A helical minibinder against a DUF6916 domain-containing protein

The target, a DUF6916 domain-containing protein from Pseudomonadaceae, had this sequence: MSESTAFLIPTREELQQADPEGFLLQITPERALKVSLLQVREGLPMTPDYDCYSLLIALPQGVRLPQATFNLFGPGREQPWMLLMSPVRPEPDGRQVLEAVIHSTRSQDFSNACQRKEVSDV

The starting binder, 65 residues long, had this sequence: SKKMRKMLKVMLKEYNELKKKIGKENYETVLKGFKQIMIQELSPILSIKELNDIIADFDKLVAAQ

Predicted structure:
């Protein structure tokens, strides 16, 4: 079931089903941080043709990172998602939060039409 | 990657003219979407370091506007 290697971004469903404490954010080729998925929320699409959602992750206490592209690994996944992440409002406990704003084509390209037929009706 | 930088400058100039027509908030949304789409399109052929360099160059060009 490793068909997600063709996807460069996580689907909304993948994020919703994932263990929020099982994410890793790669900061160097040799180092990754254990991060927490805080939420997936609706975004403001660039145009009506896009589905836009954000994922928010909390960094460990005392860790601060700049805006950059990072490899994010979902729980138990070997293939990362390559996402531009930006600092946003921190958590009340002081942890820095990064947001990835994800735009996916809403017009439902060929691959999406295939997938929706079976799963989304259930 | 000098071809890519030239392309980015042309696209940014077009987006800057669009900013004047549609306002700052809509322009910022377009820029965020454009940057993520660039990452998605280029990641199969570029390293994360190269992607970060392109994003940094893009941000410098935006700031120079």
């Amino acid at each position: 079931m490793s068909e997600s290697t063709a996807f460069l971004i996580p689907t909304r469903e993948e994020l919703q089903q994932a263990d929020p404490e099982g994410f890793l954010l790669q900061i160097t080729p040799e180092r990754a941080l254990k991060v927490s998925l805080l939420q997936v929320r609706e975004g403001l699409p660039m145009t009506p043709d896009y589905d836009c959602y954000s994922l928010l992750i909390a960094l460990p206490q005392g860790v601060r990172l700049p805006q950059a592209t990072f490899n994010l690994f979902g729980p138990g996944r070997e293939q990362p998602w390559m996402l531009l992440m930006s600092p946003v409002r921190p958590e009340p406990d002081g942890r820095q939060v990064l947001e990835a704003v994800i735009h996916s084509t809403r017009s439902q390209d060929f691959s999406n039409a295939c997938q929706r037929k079976e799963v989304s009706d259930v | 990657s000098k071809k890519m930088r030239k392309m980015l400058k042309v696209m940014l100039k077009e987006y800057n003219e669009l900013k004047k027509k549609i306002g700052k908030e809509n322009y910022e949304t377009v820029l965020k979407g454009f940057k993520q789409i660039m990452i998605q399109e280029l990641s199969p052929i570029l390293s994360i370091k190269e992607l970060n360099d392109i994003i940094a160059d893009f941000d410098k060009l935006v700031a120079a506007q």

The site on the target combined strands, bearing Y50, T69, M82, L84, V101 and H103, with a loop around M46 and an N-terminal stretch including T5, L8 and I9. All structures and outcomes described here came from computation, and none from experiment.

The starting binder could not be placed reliably on the target. Given F34→V, in its second helix, the first candidate was expected to bind about as well as the start. Trading the aromatic ring for a smaller, branched side chain left the placement uncertain, and the substitution was not kept.

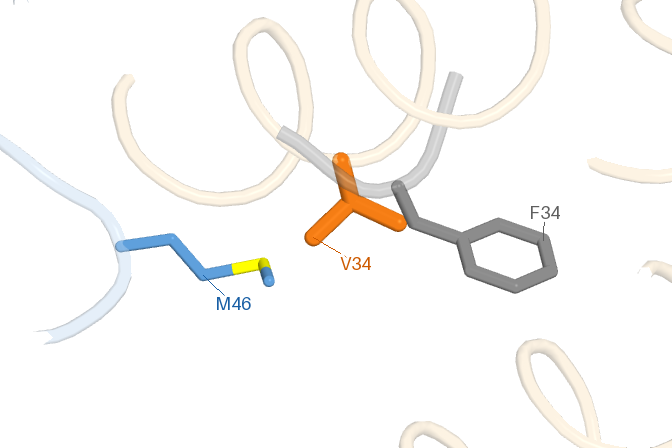
F34→V beside target M46, with the old side chain gray, the new one orange and target residues blue. Here and below, any dashes link polar atoms that lie close in one sampled model; a bond that most other predictions lack is treated as absent in the text.

With I55→R introduced in the third helix, predicted affinity held roughly steady. A positive charge in place of a hydrophobic side chain produced no definite binding mode either, and the starting design was retained.

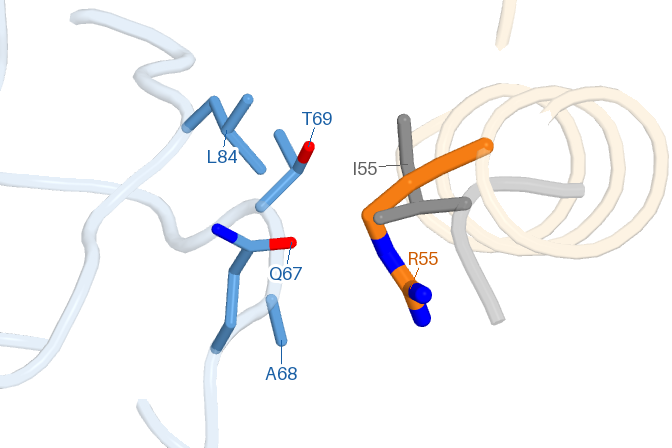
I55→R with target Q67, A68, T69 and L84.

When introduced into the second helix, I37→L improved predicted binding. The binder now took up a defined position, with L37 against target M46 and Y50. Leucine is the same size as isoleucine but branches farther from the backbone, which probably suited these methionine and aromatic surfaces and may also have favored the helix. This became the best design so far.

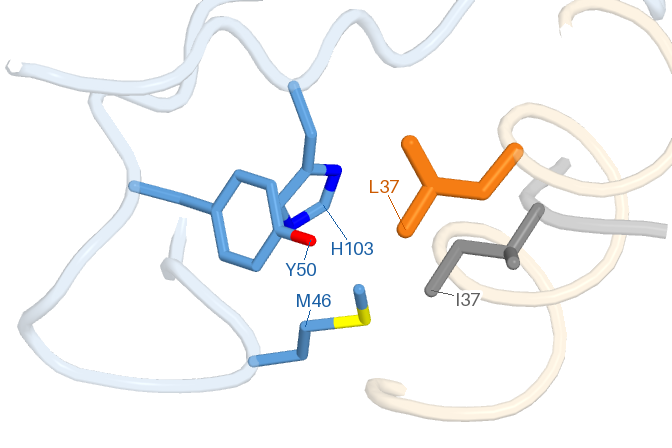
I37→L with target M46, Y50 and H103.

For the E14→Y + K35→I + Q40→W + I55→G candidate, predicted affinity fell steeply relative to the best design so far. Binder K35 had lain against target L84, and binder Q40 against target I9, but now no reliable complex formed. Disturbing those contacts or loosening the third helix with glycine could each have contributed.

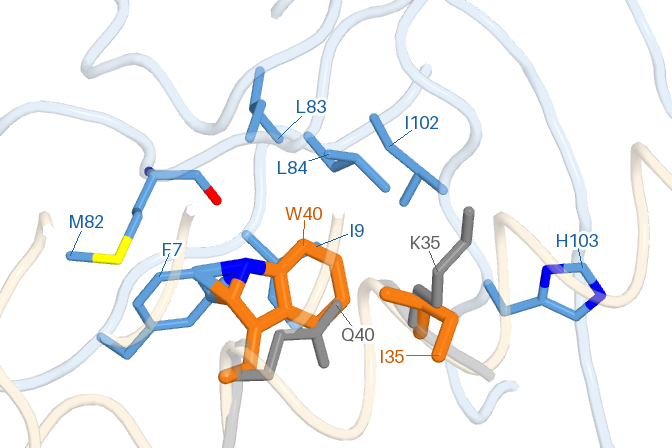
Q40→W and K35→I with target residues including I9, M82 and L84.

Given E14→D + L18→A + L42→E + I55→K, the candidate was expected to bind less well than the best design so far. Its placement became uncertain, although binder E14 and L18 had only grazed target S120 and M46, respectively, and the other two had no consistent partner. Removing three large hydrophobic side chains may have weakened the binder's own fold.

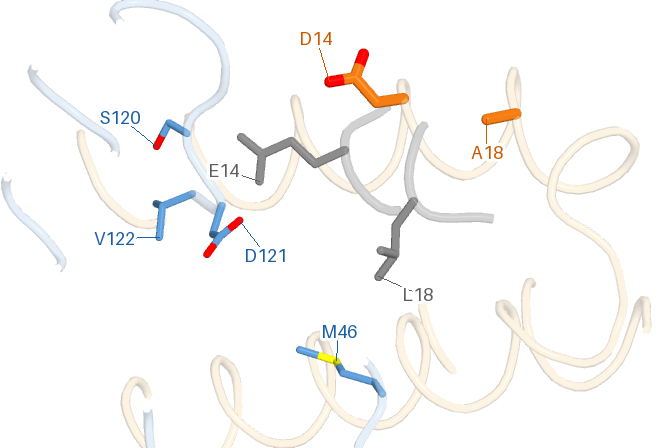
E14→D and L18→A, overlaid on the earlier design's pose, with target M46 and S120.

With K24→E + M38→Q + S43→A + K49→E introduced, predicted affinity rose sharply. Only binder position 43, in the second helix, had a steady contact, meeting target M82 both before and after. Alanine may have suited that nonpolar neighbor, and the two charge reversals may have improved the electrostatics, but no substitution was tested alone. All four were carried forward with L37.

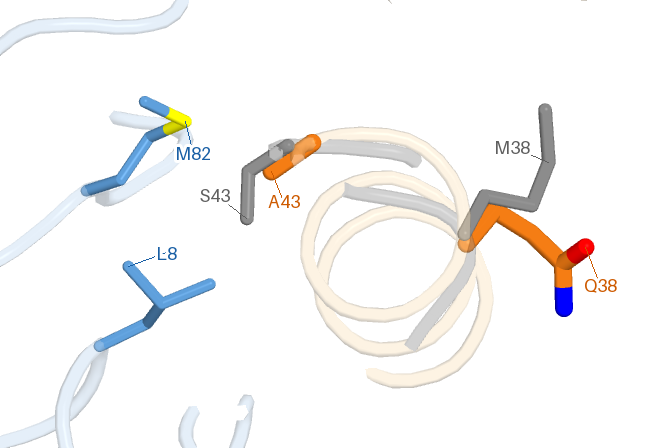
S43→A and M38→Q with target L8 and M82.

When introduced together, L18→Q + L37→Y + I48→Y + L51→F severely impaired predicted binding. Binder L37 had nestled among target M46, Y50 and H103, while binder L18 met target M46 and binder I48 met target T69 and F70. No dependable arrangement remained, perhaps because the new aromatic rings were too bulky.

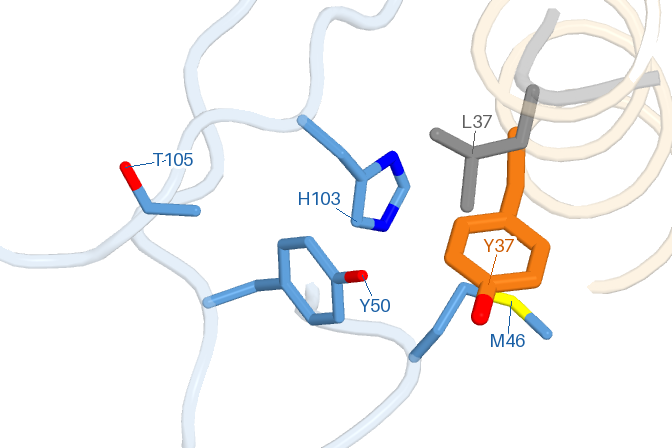
L37→Y with target M46, Y50, H103 and T105.

For the Y15→F candidate, predicted affinity dropped far below that of the best design so far. Neither ring at this first-helix position made lasting contact with the target. Yet binder L18 and I48 lost their packing against target M46 and F70, respectively, while binder T29 gained target V101. The missing hydroxyl may have helped to hold the helices in register.

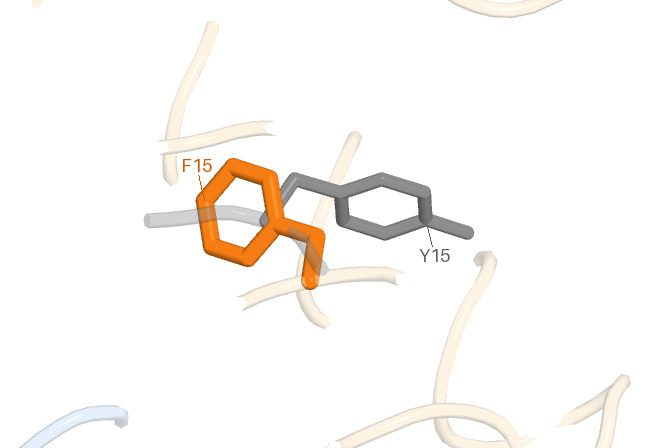
Y15→F, with the old binder overlaid on the new pose and no target residue near enough to draw.

Given N52→H, the candidate was expected to fall far short of the best design so far in binding. From the third helix, N52 had rested on target T69 and hydrogen-bonded to it, including to its backbone. Histidine merely brushed T69, suggesting that its ring could not reproduce the geometry of the amide's donor and acceptor.

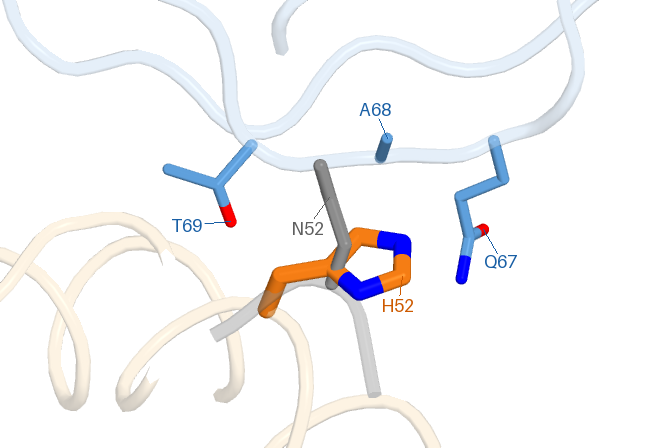
N52→H with target Q67, A68 and T69.

With V30→F + G33→S + F34→M + E41→L introduced along the second helix, modelled affinity fell heavily. Binder S33 gained a hydrogen bond and packing with target H103, but binder L37 lost its hold on target Y50 and H103, and binder L18 on target M46. The new polar contact apparently could not repay the lost packing.

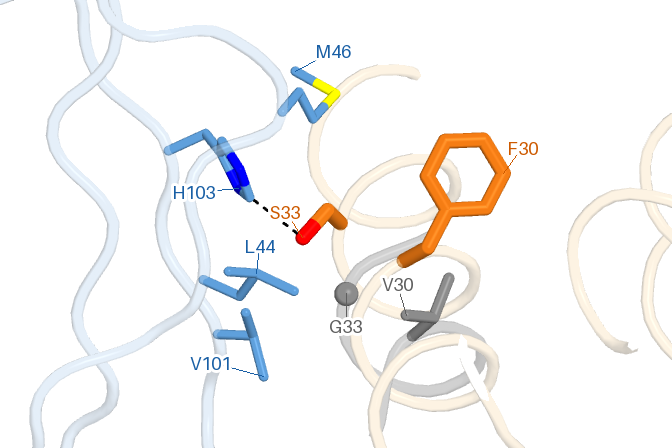
G33→S and V30→F with target L44, M46, V101 and H103.

When introduced into this binder, L18→S + Q36→R + I39→F + A43→E greatly weakened predicted binding. Binder Q36 had hydrogen-bonded to the target backbone at M82 and L84, and binder I39 had covered target T69, M82 and L84. The other two substitutions put polar groups where nonpolar ones had met target methionines. The complex became ill-defined, and any of the four could have contributed.

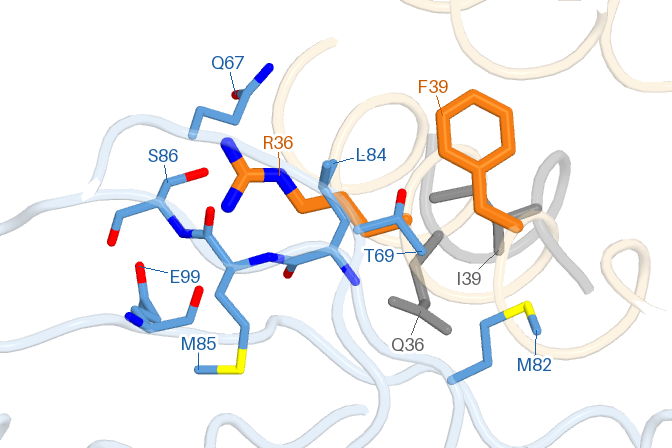
Q36→R and I39→F, overlaid on the earlier design's pose, with target residues including T69, M82 and L84.

For the L37→M + I39→V + E49→K + I54→Y candidate, predicted affinity fell markedly. Binder M37 kept target Y50 and H103 but lost M46, as did binder L18 and V30. The shorter V39 retained only target L84, and binder Q36 traded its bond to the target backbone at M82 for one at V101. The second helix seemed to have shifted, while positions 49 and 54 stayed out of steady contact.

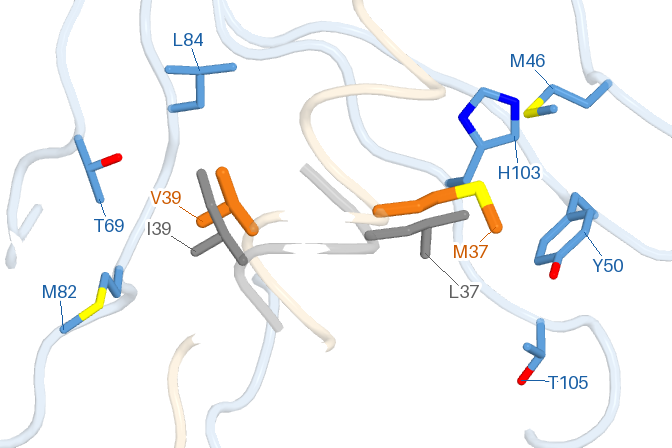
L37→M and I39→V with target residues including M46, Y50, T69, M82 and L84.

Given M4→E + V30→I + F34→V + L37→M, the candidate was expected to bind far more weakly than the best design so far. Again binder M37 reached target Y50 and H103 but not M46, and binder position 30 lost that methionine too. The repetition suggested that leucine fitted better, although L37→M was never tried by itself.

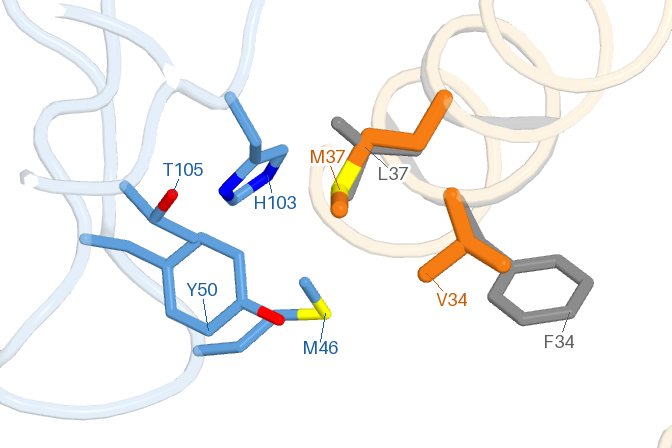
L37→M and F34→V with target M46, Y50, H103 and T105.

With V30→S introduced, predicted affinity rose. Valine had pressed against target M46 from the second helix, whereas serine only skimmed it, and binder I22, in the preceding loop, now packed there. The smaller side chain plausibly made room for a better fit around the methionine. This substitution joined the best design so far.

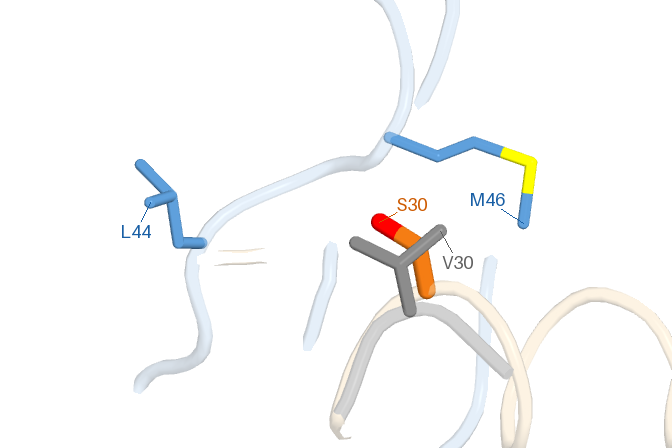
V30→S with target L44 and M46.

When introduced into the second helix, Q40→V had little effect on predicted binding. Glutamine had lain along target L8 and I9, and valine met target T5 instead, apparently an even exchange. Q40 was retained.

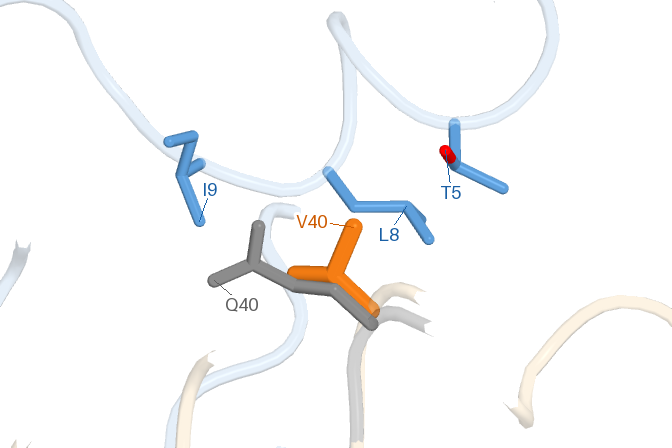
Q40→V with target T5, L8 and I9.

For the I39→L candidate, predicted affinity fell sharply relative to the best design so far. Leucine kept target T69 and L84 but lost M82. Binder I22 also parted from target M46, while binder F34 and A43 gained target M46 and F7, respectively. Moving one methyl branch, helpful at position 37, here seemed to unsettle the wider interface.

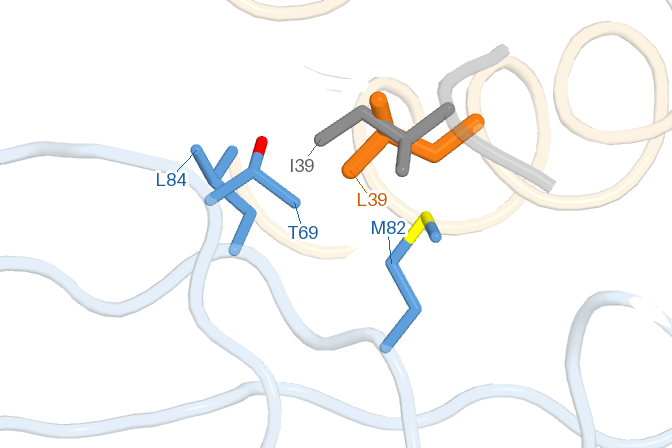
I39→L with target T69, M82 and L84.

Given S30→R, the candidate was expected to bind far less well than the best design so far. Arginine made only glancing contact with target L44, P45 and M46, and binder I22 no longer rested on that methionine. A long, charged side chain probably crowded this nonpolar loop, consistent with the earlier gain from a small one.

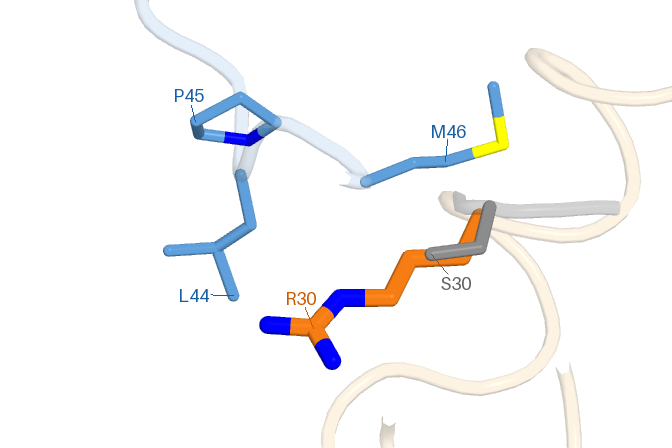
S30→R with target L44, P45 and M46.

The best design overall carried K24→E + V30→S + I37→L + M38→Q + S43→A + K49→E. It had a confidently modelled interface and was predicted to bind far better than the start.

Its sequence was: SKKMRKMLKVMLKEYNELKKKIGEENYETSLKGFKQLQIQELAPILSIEELNDIIADFDKLVAAQ

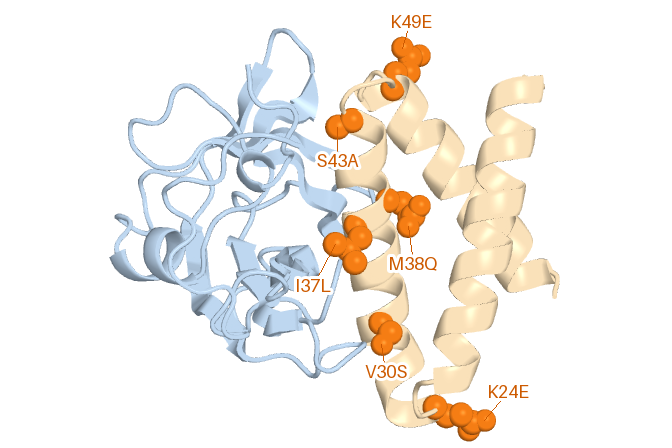
The final complex, with the target pale blue, the binder pale orange and side chains that differ from the start as orange spheres.

The predictions favored closely fitted aliphatic side chains on the binder's second helix: leucine at 37 against target M46, Y50 and H103, and isoleucine at 39 against target T69, M82 and L84. Binder L18 and I22 also enclosed target M46, apparently helped by a small serine at 30, while binder I48 covered target T69 and F70.

Around this packing, the favored design used amides to bond to the target backbone: binder N52 at target T69, binder Q36 at target M82 and L84, and binder N26 at target L44 and P45. Binder K32 added a salt bridge to target E99, and binder D59 a hydrogen bond to target Q67. Of these polar residues, only N52 was tested alone.

The predictions also favored keeping binder E24, Q38, A43 and E49 as a set, and tolerated valine at 40. They disfavored arginine at 30, leucine at 39, histidine at 52 and phenylalanine at 15, even though that last position lay outside the interface. Methionine or tyrosine at 37 also looked best avoided, though only on the evidence of combined substitutions.